A tryptophan on a helix lies in the midst of this site, among phenylalanines, valines and methionines, with charged side chains around them. The target is an ABM domain-containing protein, and the binder is a nanobody. Every structure and binding effect here is predicted; nothing has been measured.

Target sequence: MSIVKINVLTVPAEQREVLEKRFAARAGTVDSSDGFEWFELLRPVEGTDQYLVYTRWRDEESFQAWMEGPMKAAHQHGGEGGERPKPAASGSTLWSFEVVQQAAPKNA

Starting nanobody: QVQLVESGGGLVQPGGSLRLSCAASGFSFSNNFMYWVRQPPGKGLEWVSGIRLKTGKKIYADSVEGRFTIIRDNDKKMVYLQMTSLKTEDTAVYYCAKGFGFFVDIIGHYEGQGTQVTVSS

Predicted starting complex, target first:
Amino acid sequence: MSIVKINVLTVPAEQREVLEKRFAARAGTVDSSDGFEWFELLRPVEGTDQYLVYTRWRDEESFQAWMEGPMKAAHQHGGEGGERPKPAASGSTLWSFEVVQQAAPKNA
Amino acid sequence: QVQLVESGGGLVQPGGSLRLSCAASGFSFSNNFMYWVRQPPGKGLEWVSGIRLKTGKKIYADSVEGRFTIIRDNDKKMVYLQMTSLKTEDTAVYYCAKGFGFFVDIIGHYEGQGTQVTVSS
Repeated sequence: MSIVKINVLTVPAEQREVLEKRFAARAGTVDSSDGFEWFELLRPVEGTDQYLVYTRWRDEESFQAWMEGPMKAAHQHGGEGGERPKPAASGSTLWSFEVVQQAAPKNA
Repeated sequence: QVQLVESGGGLVQPGGSLRLSCAASGFSFSNNFMYWVRQPPGKGLEWVSGIRLKTGKKIYADSVEGRFTIIRDNDKKMVYLQMTSLKTEDTAVYYCAKGFGFFVDIIGHYEGQGTQVTVSS
């Protein structure tokens, strides 16, 4: 069964637009990875103040393989001689789940 | 608040060894990914090594694999970088960094003030 990895982000109000713009600029980077199943960036509306960066994967191996790619790619080219921008979040936690049940719309 | 304090840098000859330390506070240590990054003179940041603190899974840049070892101590909230067979191209300011483990290039990361490593004869 699929697994879910979620970055749970505490994002100051003034950084919300920054975070969302950064994700929009990177659209399409994860969805071509082997074993990738789903991505959502969730803005809090009610019940929490935290953003969720939701990802779903075929298995732990596919997630780990994808994780290694971004780490190596970040190595190549950061801003040469450039400033290092502050994090768009002030706190983060990683949640991990196994999917034990799922359903699709019946009219599909 | 997140604090990362690097230490252990210094001047060393090629072929030498150094061990860098990173003391971490202000967050739930064991649920994080931690990295060593470096900035060579006049260049941008270069990723060196990462570790998932919960599982101990380690990843290295190709340029350091076999020479550097990233080490965790979850009880002391410490991460180390054991460097051996040092080369002049390893000269850089080394930073310990805290990210989320994925989308670090989008979300960003925290890093300390760095520790200087100089490899020269």

Numbering runs sequentially along each chain, without an antibody scheme. At the start, binder Phe102 and Phe103, in the long CDR3 loop, both rest against that tryptophan, Trp66. Each candidate is made from and compared with the current lead, initially this starting design.

## Candidate 1: G101S

G101S is predicted to impair binding. Binder Gly101 only grazes target Met67, and the serine version cannot be placed reliably. The loop may need glycine's backbone freedom here.

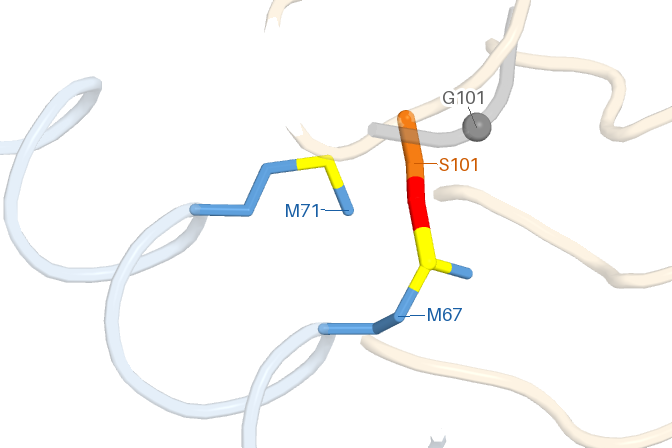
G101S near target Met67 and Met71, with the old side chain gray, the new one orange and target residues blue. In every panel, a dashed line is a polar contact in that particular model; some don't hold up in repeat predictions, and the text doesn't count them.

## Candidate 2: D105N+I107F

With D105N+I107F, predicted affinity decreases sharply. Binder Asp105 forms a salt bridge with target Arg26, while Ile107 nestles against target Leu9 and Phe23. The swaps remove a charge and add bulk, but the new pose is uncertain and neither can be singled out.

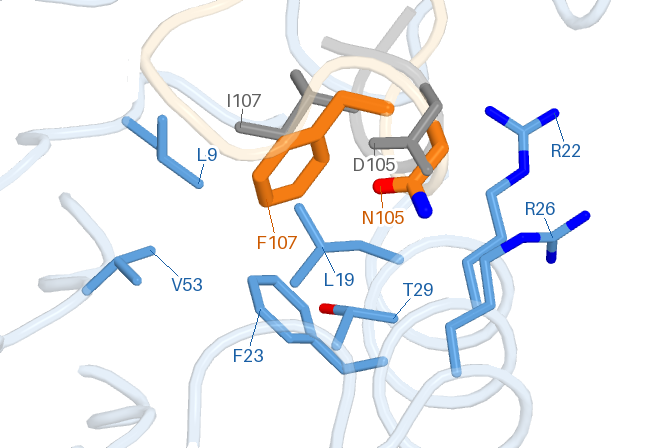
D105N+I107F with target Leu9, Arg22, Phe23 and Arg26.

## Candidate 3: R52H+K57N

R52H+K57N makes the modelled interaction much weaker. Binder Arg52 just brushes target Leu94, and Lys57 pairs with target Glu68. No dependable pose emerges, though losing positive charge near that glutamate is a plausible cost.

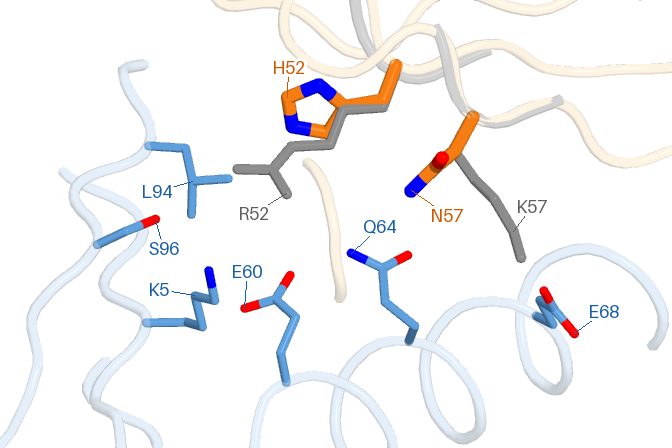
R52H+K57N laid onto the earlier pose, near target Gln64, Glu68 and Leu94.

## Candidate 4: I59E

I59E is predicted to impair binding severely. Binder Ile59 lies against target Glu68 and Met71. The variant's placement is unresolved, but glutamate would offer the methionine less hydrophobic surface and could repel Glu68.

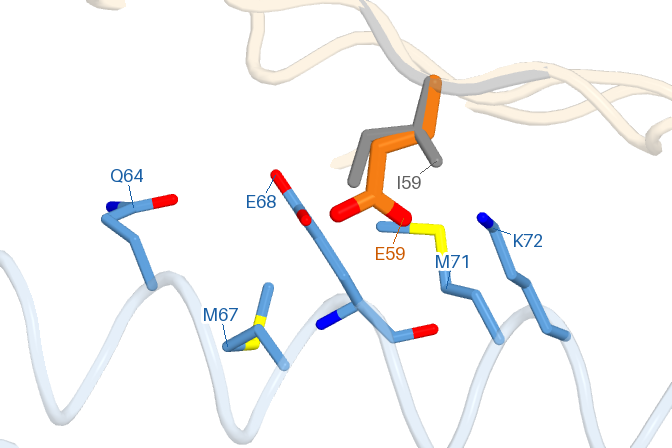
I59E laid onto the earlier pose, beside target Glu68 and Met71.

## Candidate 5: G50Y+F103W

Predicted affinity decreases with G50Y+F103W. Binder Gly50 has no consistent target contact, whereas Phe103 fills a hydrophobic pocket of target Phe23, Val30, Phe39, Val53 and Trp66. Either enlargement could cause crowding; without a trustworthy pose, that remains a guess.

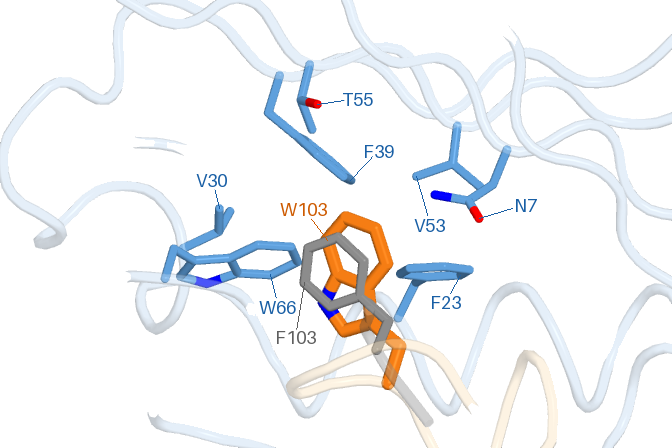
F103W among target Phe23, Val30, Phe39, Val53 and Trp66.

## Candidate 6: G101M

G101M is predicted to weaken binding greatly. Glycine's light touch on target Met67 gives way to an uncertain arrangement. Methionine fares worse than serine, suggesting that this binder position has little spare room.

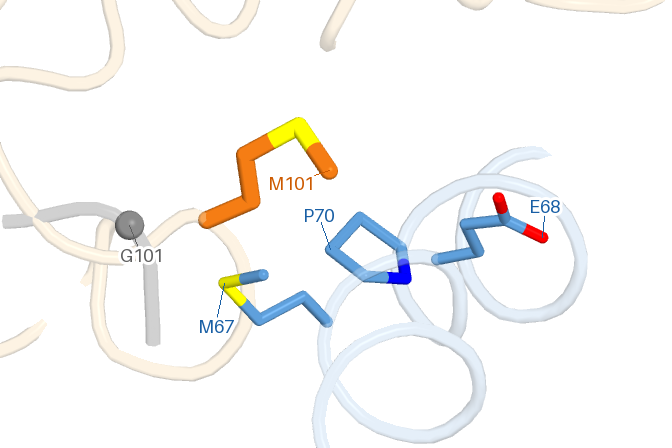
G101M near target Met67, Glu68 and Pro70.

## Candidate 7: N31I+F102Y

The modelled interaction gets weaker with N31I+F102Y. Binder Phe102 occupies a pocket including target Asn7, Phe63, Trp66, Met67 and Leu94. In a shifted pose, Tyr102 instead meets target Thr29, Trp66 and Pro70, and the loop loses its backbone hydrogen bonds to target Arg22. Gains elsewhere, including a new contact between binder Ile31 and target Leu94, apparently fail to compensate.

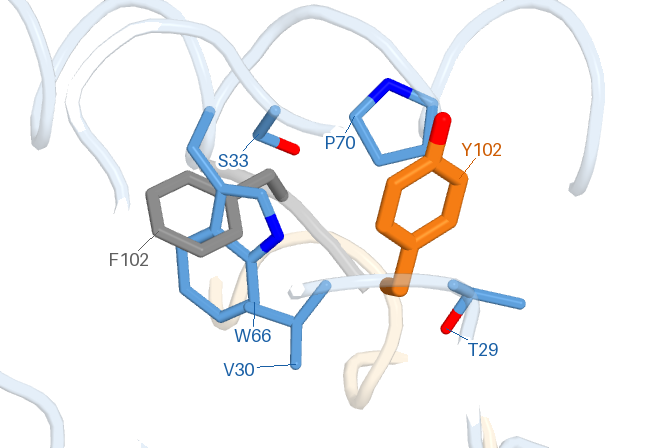
F102Y near target Thr29, Trp66 and Pro70, with the old binder laid onto the new pose.

## Candidate 8: F33N

F33N is predicted to weaken binding. Binder Phe33 makes no lasting target contact at this stage and the variant has no clear placement, so contacts do not explain the result.

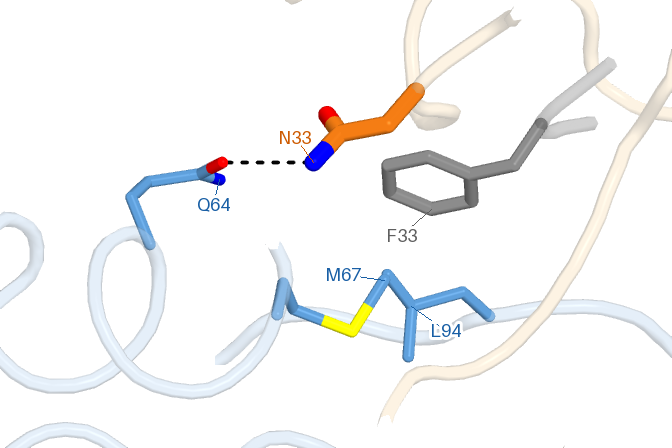
F33N near target Gln64, Met67 and Leu94.

## Candidate 9: D105Y+H109Y

D105Y+H109Y is predicted to improve binding, and both swaps enter the current lead. Binder Tyr105 gives up aspartate's salt bridge to target Arg26, but hydrogen-bonds to that residue through its backbone and rests against it and target Ala74. Where binder His109 skimmed target Pro87, Tyr109 lies against target Pro85 and adds a backbone-to-backbone hydrogen bond. Aromatic rings suit the surfaces of arginine and proline, so either swap could contribute.

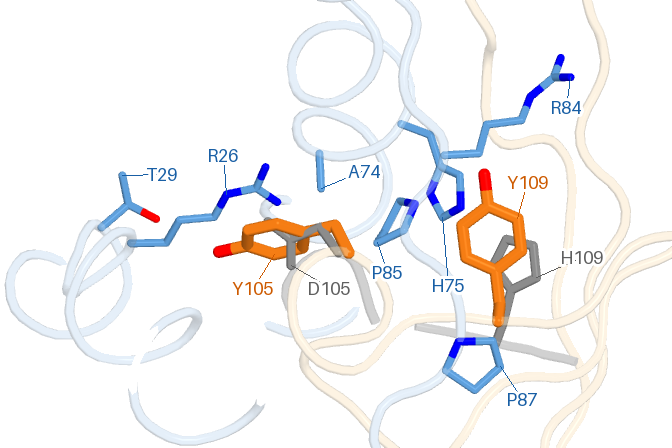
D105Y+H109Y with target Arg26, Ala74, Pro85 and Pro87.

## Candidate 10: F100L+Y109D

Predicted affinity decreases steeply with F100L+Y109D. In the current lead, binder Phe100 covers target Pro87 and Ala89 through Ser92, while Tyr109 holds target Pro85. Removing both rings probably loosens the grip on this stretch, although the resulting pose is unclear.

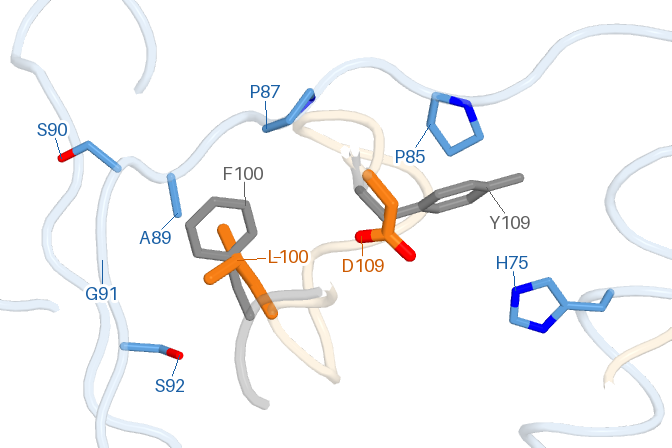
F100L+Y109D laid onto the earlier pose, along target Pro85, Pro87 and Ser92.

## Candidate 11: I106V+Y109V

I106V+Y109V makes the modelled interaction weaker. Binder Val106 keeps isoleucine's contacts with target Arg22, Phe23 and Arg26. Binder Val109, however, loses target Pro85 and scarcely reaches Pro87, and the hydrogen bond from binder Tyr105 to target Arg26 disappears. Those losses may account for the decline.

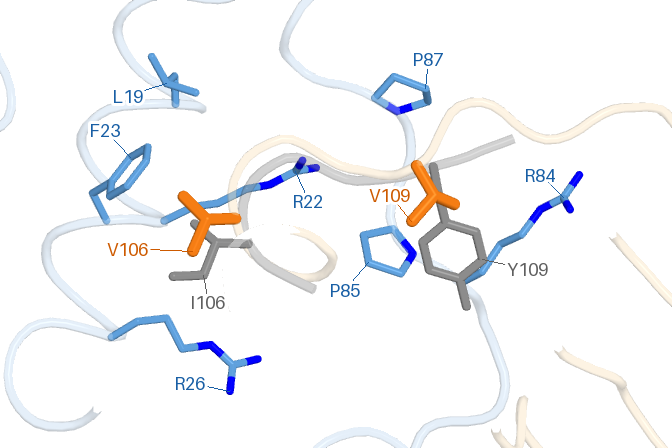
I106V+Y109V with target Arg22, Phe23, Arg26, Pro85 and Pro87.

## Candidate 12: F100W+F102G

F100W+F102G is predicted to impair binding heavily. The pose moves, and binder Trp100 leans on target Asn7, leaving the stretch around Ser90. Gly102 only brushes target Thr29, Trp66 and Pro70. Neither appears to fill the pocket that binder Phe102 has vacated.

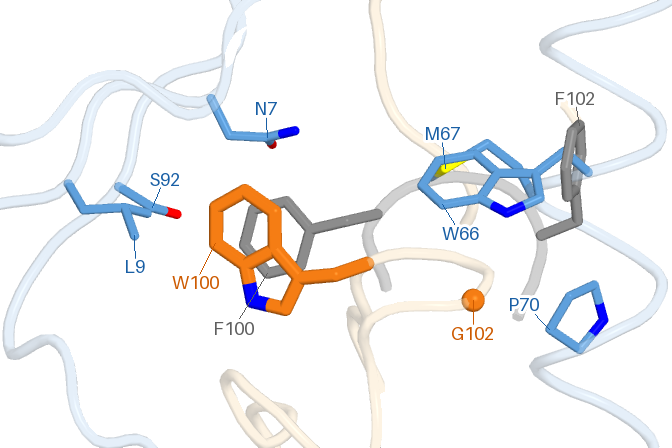
F100W+F102G near target Asn7, Trp66 and Pro70, with the old binder laid onto the new pose.

## Candidate 13: F100W+F103V

With F100W+F103V, the modelled interaction gets far weaker. Valine is probably too short to span binder Phe103's pocket between target Phe23 and Trp66, and tryptophan may disturb Phe100's fit near target Ser92. No reliable pose distinguishes these possibilities.

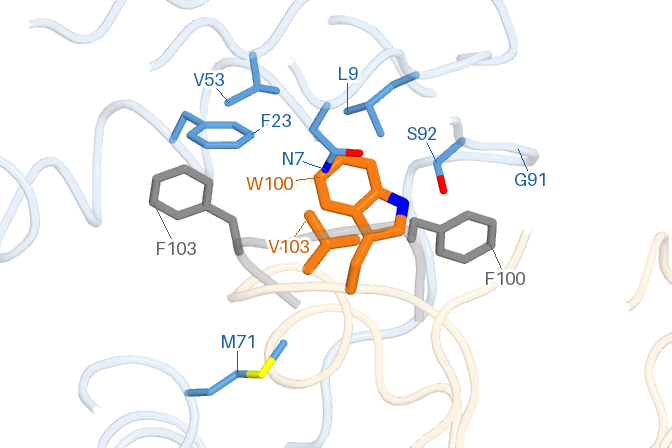
F100W+F103V laid onto the earlier pose, near target Asn7, Phe23, Val53 and Ser92.

## Candidate 14: F102P+I107K

F102P+I107K brings a large decrease in predicted affinity. Proline removes binder Phe102's ring and constrains a backbone that hydrogen-bonds to target Asn7. Lysine puts a positive charge near target Leu9, Phe23 and Arg22. Both are plausible costs, but the new geometry is uncertain.

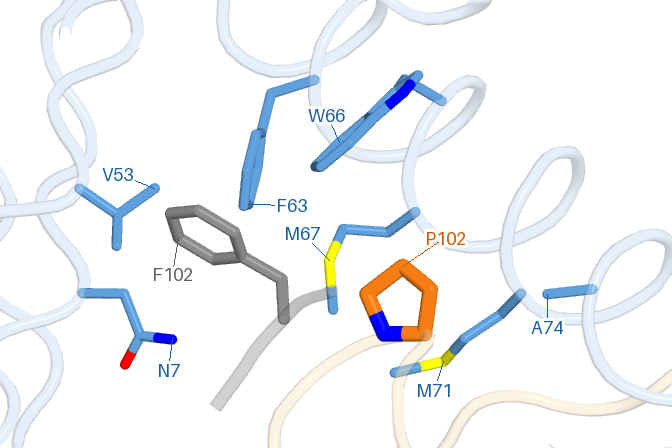
F102P laid onto the earlier pose, among target Asn7, Phe63, Trp66 and Met67.

## Candidate 15: I106V

I106V alone is predicted to weaken binding greatly, leaving no convincing pose. Binder Ile106 sits against target Arg22, Phe23 and Arg26, so its extra carbon may matter. Yet valine kept those contacts when paired with Y109V, and the contacts do not explain why the single swap fares worse.

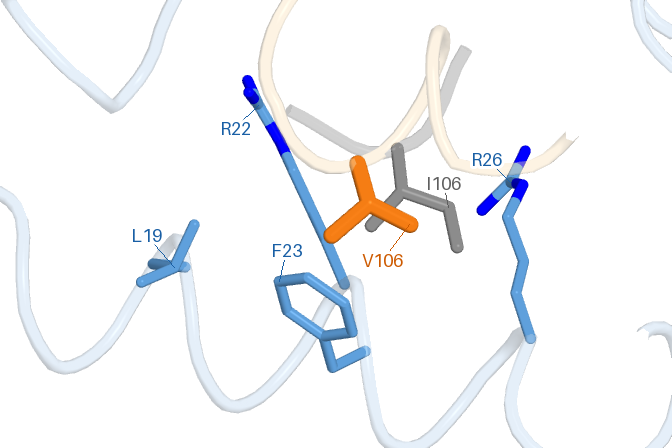
I106V beside target Leu19, Arg22, Phe23 and Arg26.

## Candidate 16: F102S+I107N

Predicted affinity increases with F102S+I107N, and both swaps carry forward. The pose shifts: binder Ser102 sits outside phenylalanine's old pocket, hydrogen-bonding to target Trp66 and touching Pro70. Binder Ile107 relied on its backbone to bond with target Arg22 and Ala88; Asn107 uses its polar side chain and gives up the contact with target Leu9.

Elsewhere, binder Val2 gains a backbone hydrogen bond with target Ser90 and Phe33 meets target Glu68, while Phe100 loses its hydrogen bond to target Asn7. The benefit may belong to the whole rearrangement.

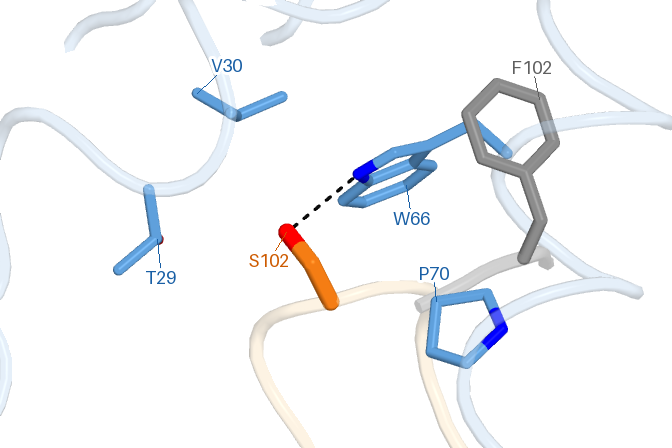
F102S near target Trp66 and Pro70, with the old binder laid onto the new pose.

## Candidate 17: S28I

S28I is predicted to strengthen binding and joins the current lead. Binder Ser28 grazes target Thr93; isoleucine extends that light contact along the strand to Leu94 and Trp95. A salt bridge also appears between binder Arg52 and target Glu61. With such faint local contacts, the gain may be partly indirect.

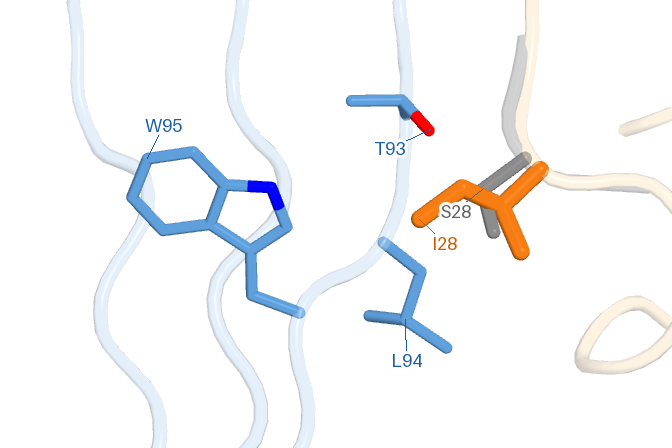
S28I beside target Thr93, Leu94 and Trp95.

## Candidate 18: Y110T

Y110T makes the modelled interaction much weaker. Binder Tyr110 rests on target Pro87 and Ser92 and hydrogen-bonds to the backbone of Ala89, whereas threonine hardly reaches Ser92. The pose shifts, and binder Val2 and Asn31 lose their hydrogen bonds to the target, suggesting that the long aromatic side chain braces this edge.

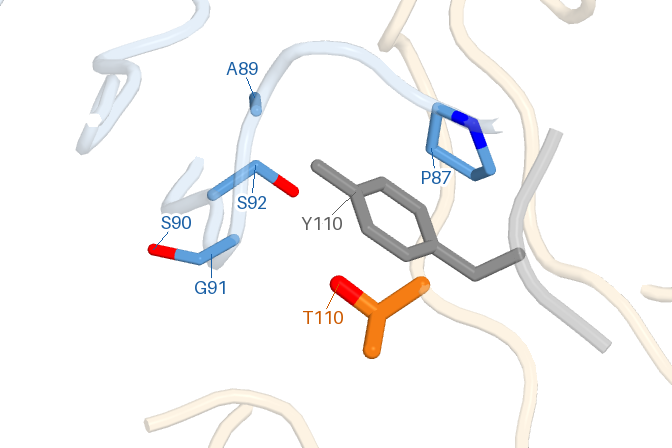
Y110T with target Pro87, Ala89 and Ser92.

## Candidate 19: N31W+N107Y

N31W+N107Y is predicted to impair binding severely. Binder Asn31 hydrogen-bonds to the backbone of target Leu94, and Asn107 to target Arg22 and the backbone of Ala88. Bulky rings probably cannot reproduce these close polar contacts, though the variant's pose is unresolved.

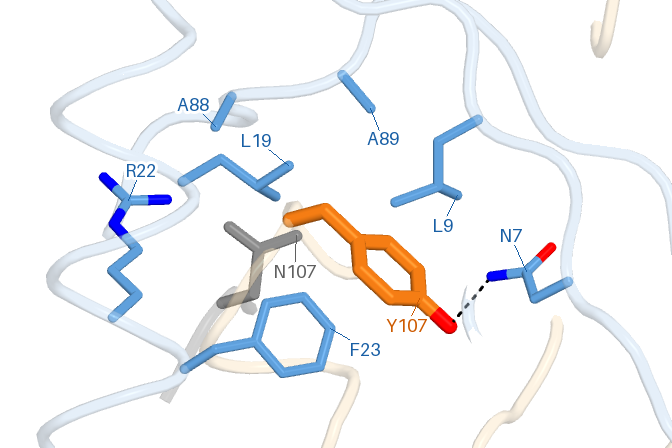
N107Y near target Arg22, Phe23 and Ala88.

## What this target wants

The best design is candidate 17, carrying S28I+F102S+D105Y+I107N+H109Y. Its predicted binding is far stronger than the starting nanobody's, with moderate confidence in the interface.

Final sequence: QVQLVESGGGLVQPGGSLRLSCAASGFIFSNNFMYWVRQPPGKGLEWVSGIRLKTGKKIYADSVEGRFTIIRDNDKKMVYLQMTSLKTEDTAVYYCAKGFGSFVYINGYYEGQGTQVTVSS

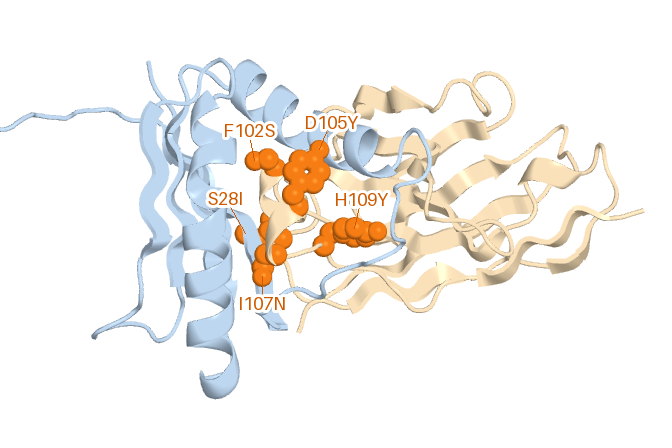
The final complex, with the target pale blue, the binder pale orange and side chains that differ from the start as orange spheres.

The predictions favor two phenylalanines in the hydrophobic pockets beside target Trp66. Binder Phe103 holds the one lined by Phe23, Val30 and Phe39. In the final design, binder Phe100 takes over the one lined by Phe63, Met67 and Leu94, originally held by Phe102. That handover may be why position 102 can become a small hydrogen-bonding serine, at least alongside Asn107.

Around this core, the models favor binder Ile106 against target Phe23 and Arg26, and asparagines at binder positions 31 and 107 reaching the target backbone. Tyrosines suit the rim: binder Tyr105 ends up on target Pro70 and Ala74, Tyr109 on target Met71 and His75, and Tyr110 on target Pro87 and Ser92. Binder Ile28 adds light contact near target Trp95. Positive binder Arg52 and Lys57 complement the target's Glu61 and Glu68 patch, while binder Glu111 pairs with target Arg84.

The predictions argue against enlarging binder Gly101, shortening Ile106 or Tyr110, replacing Phe33 with asparagine, placing negative charge near target Glu68, or removing a pocket's ring without another to take its place.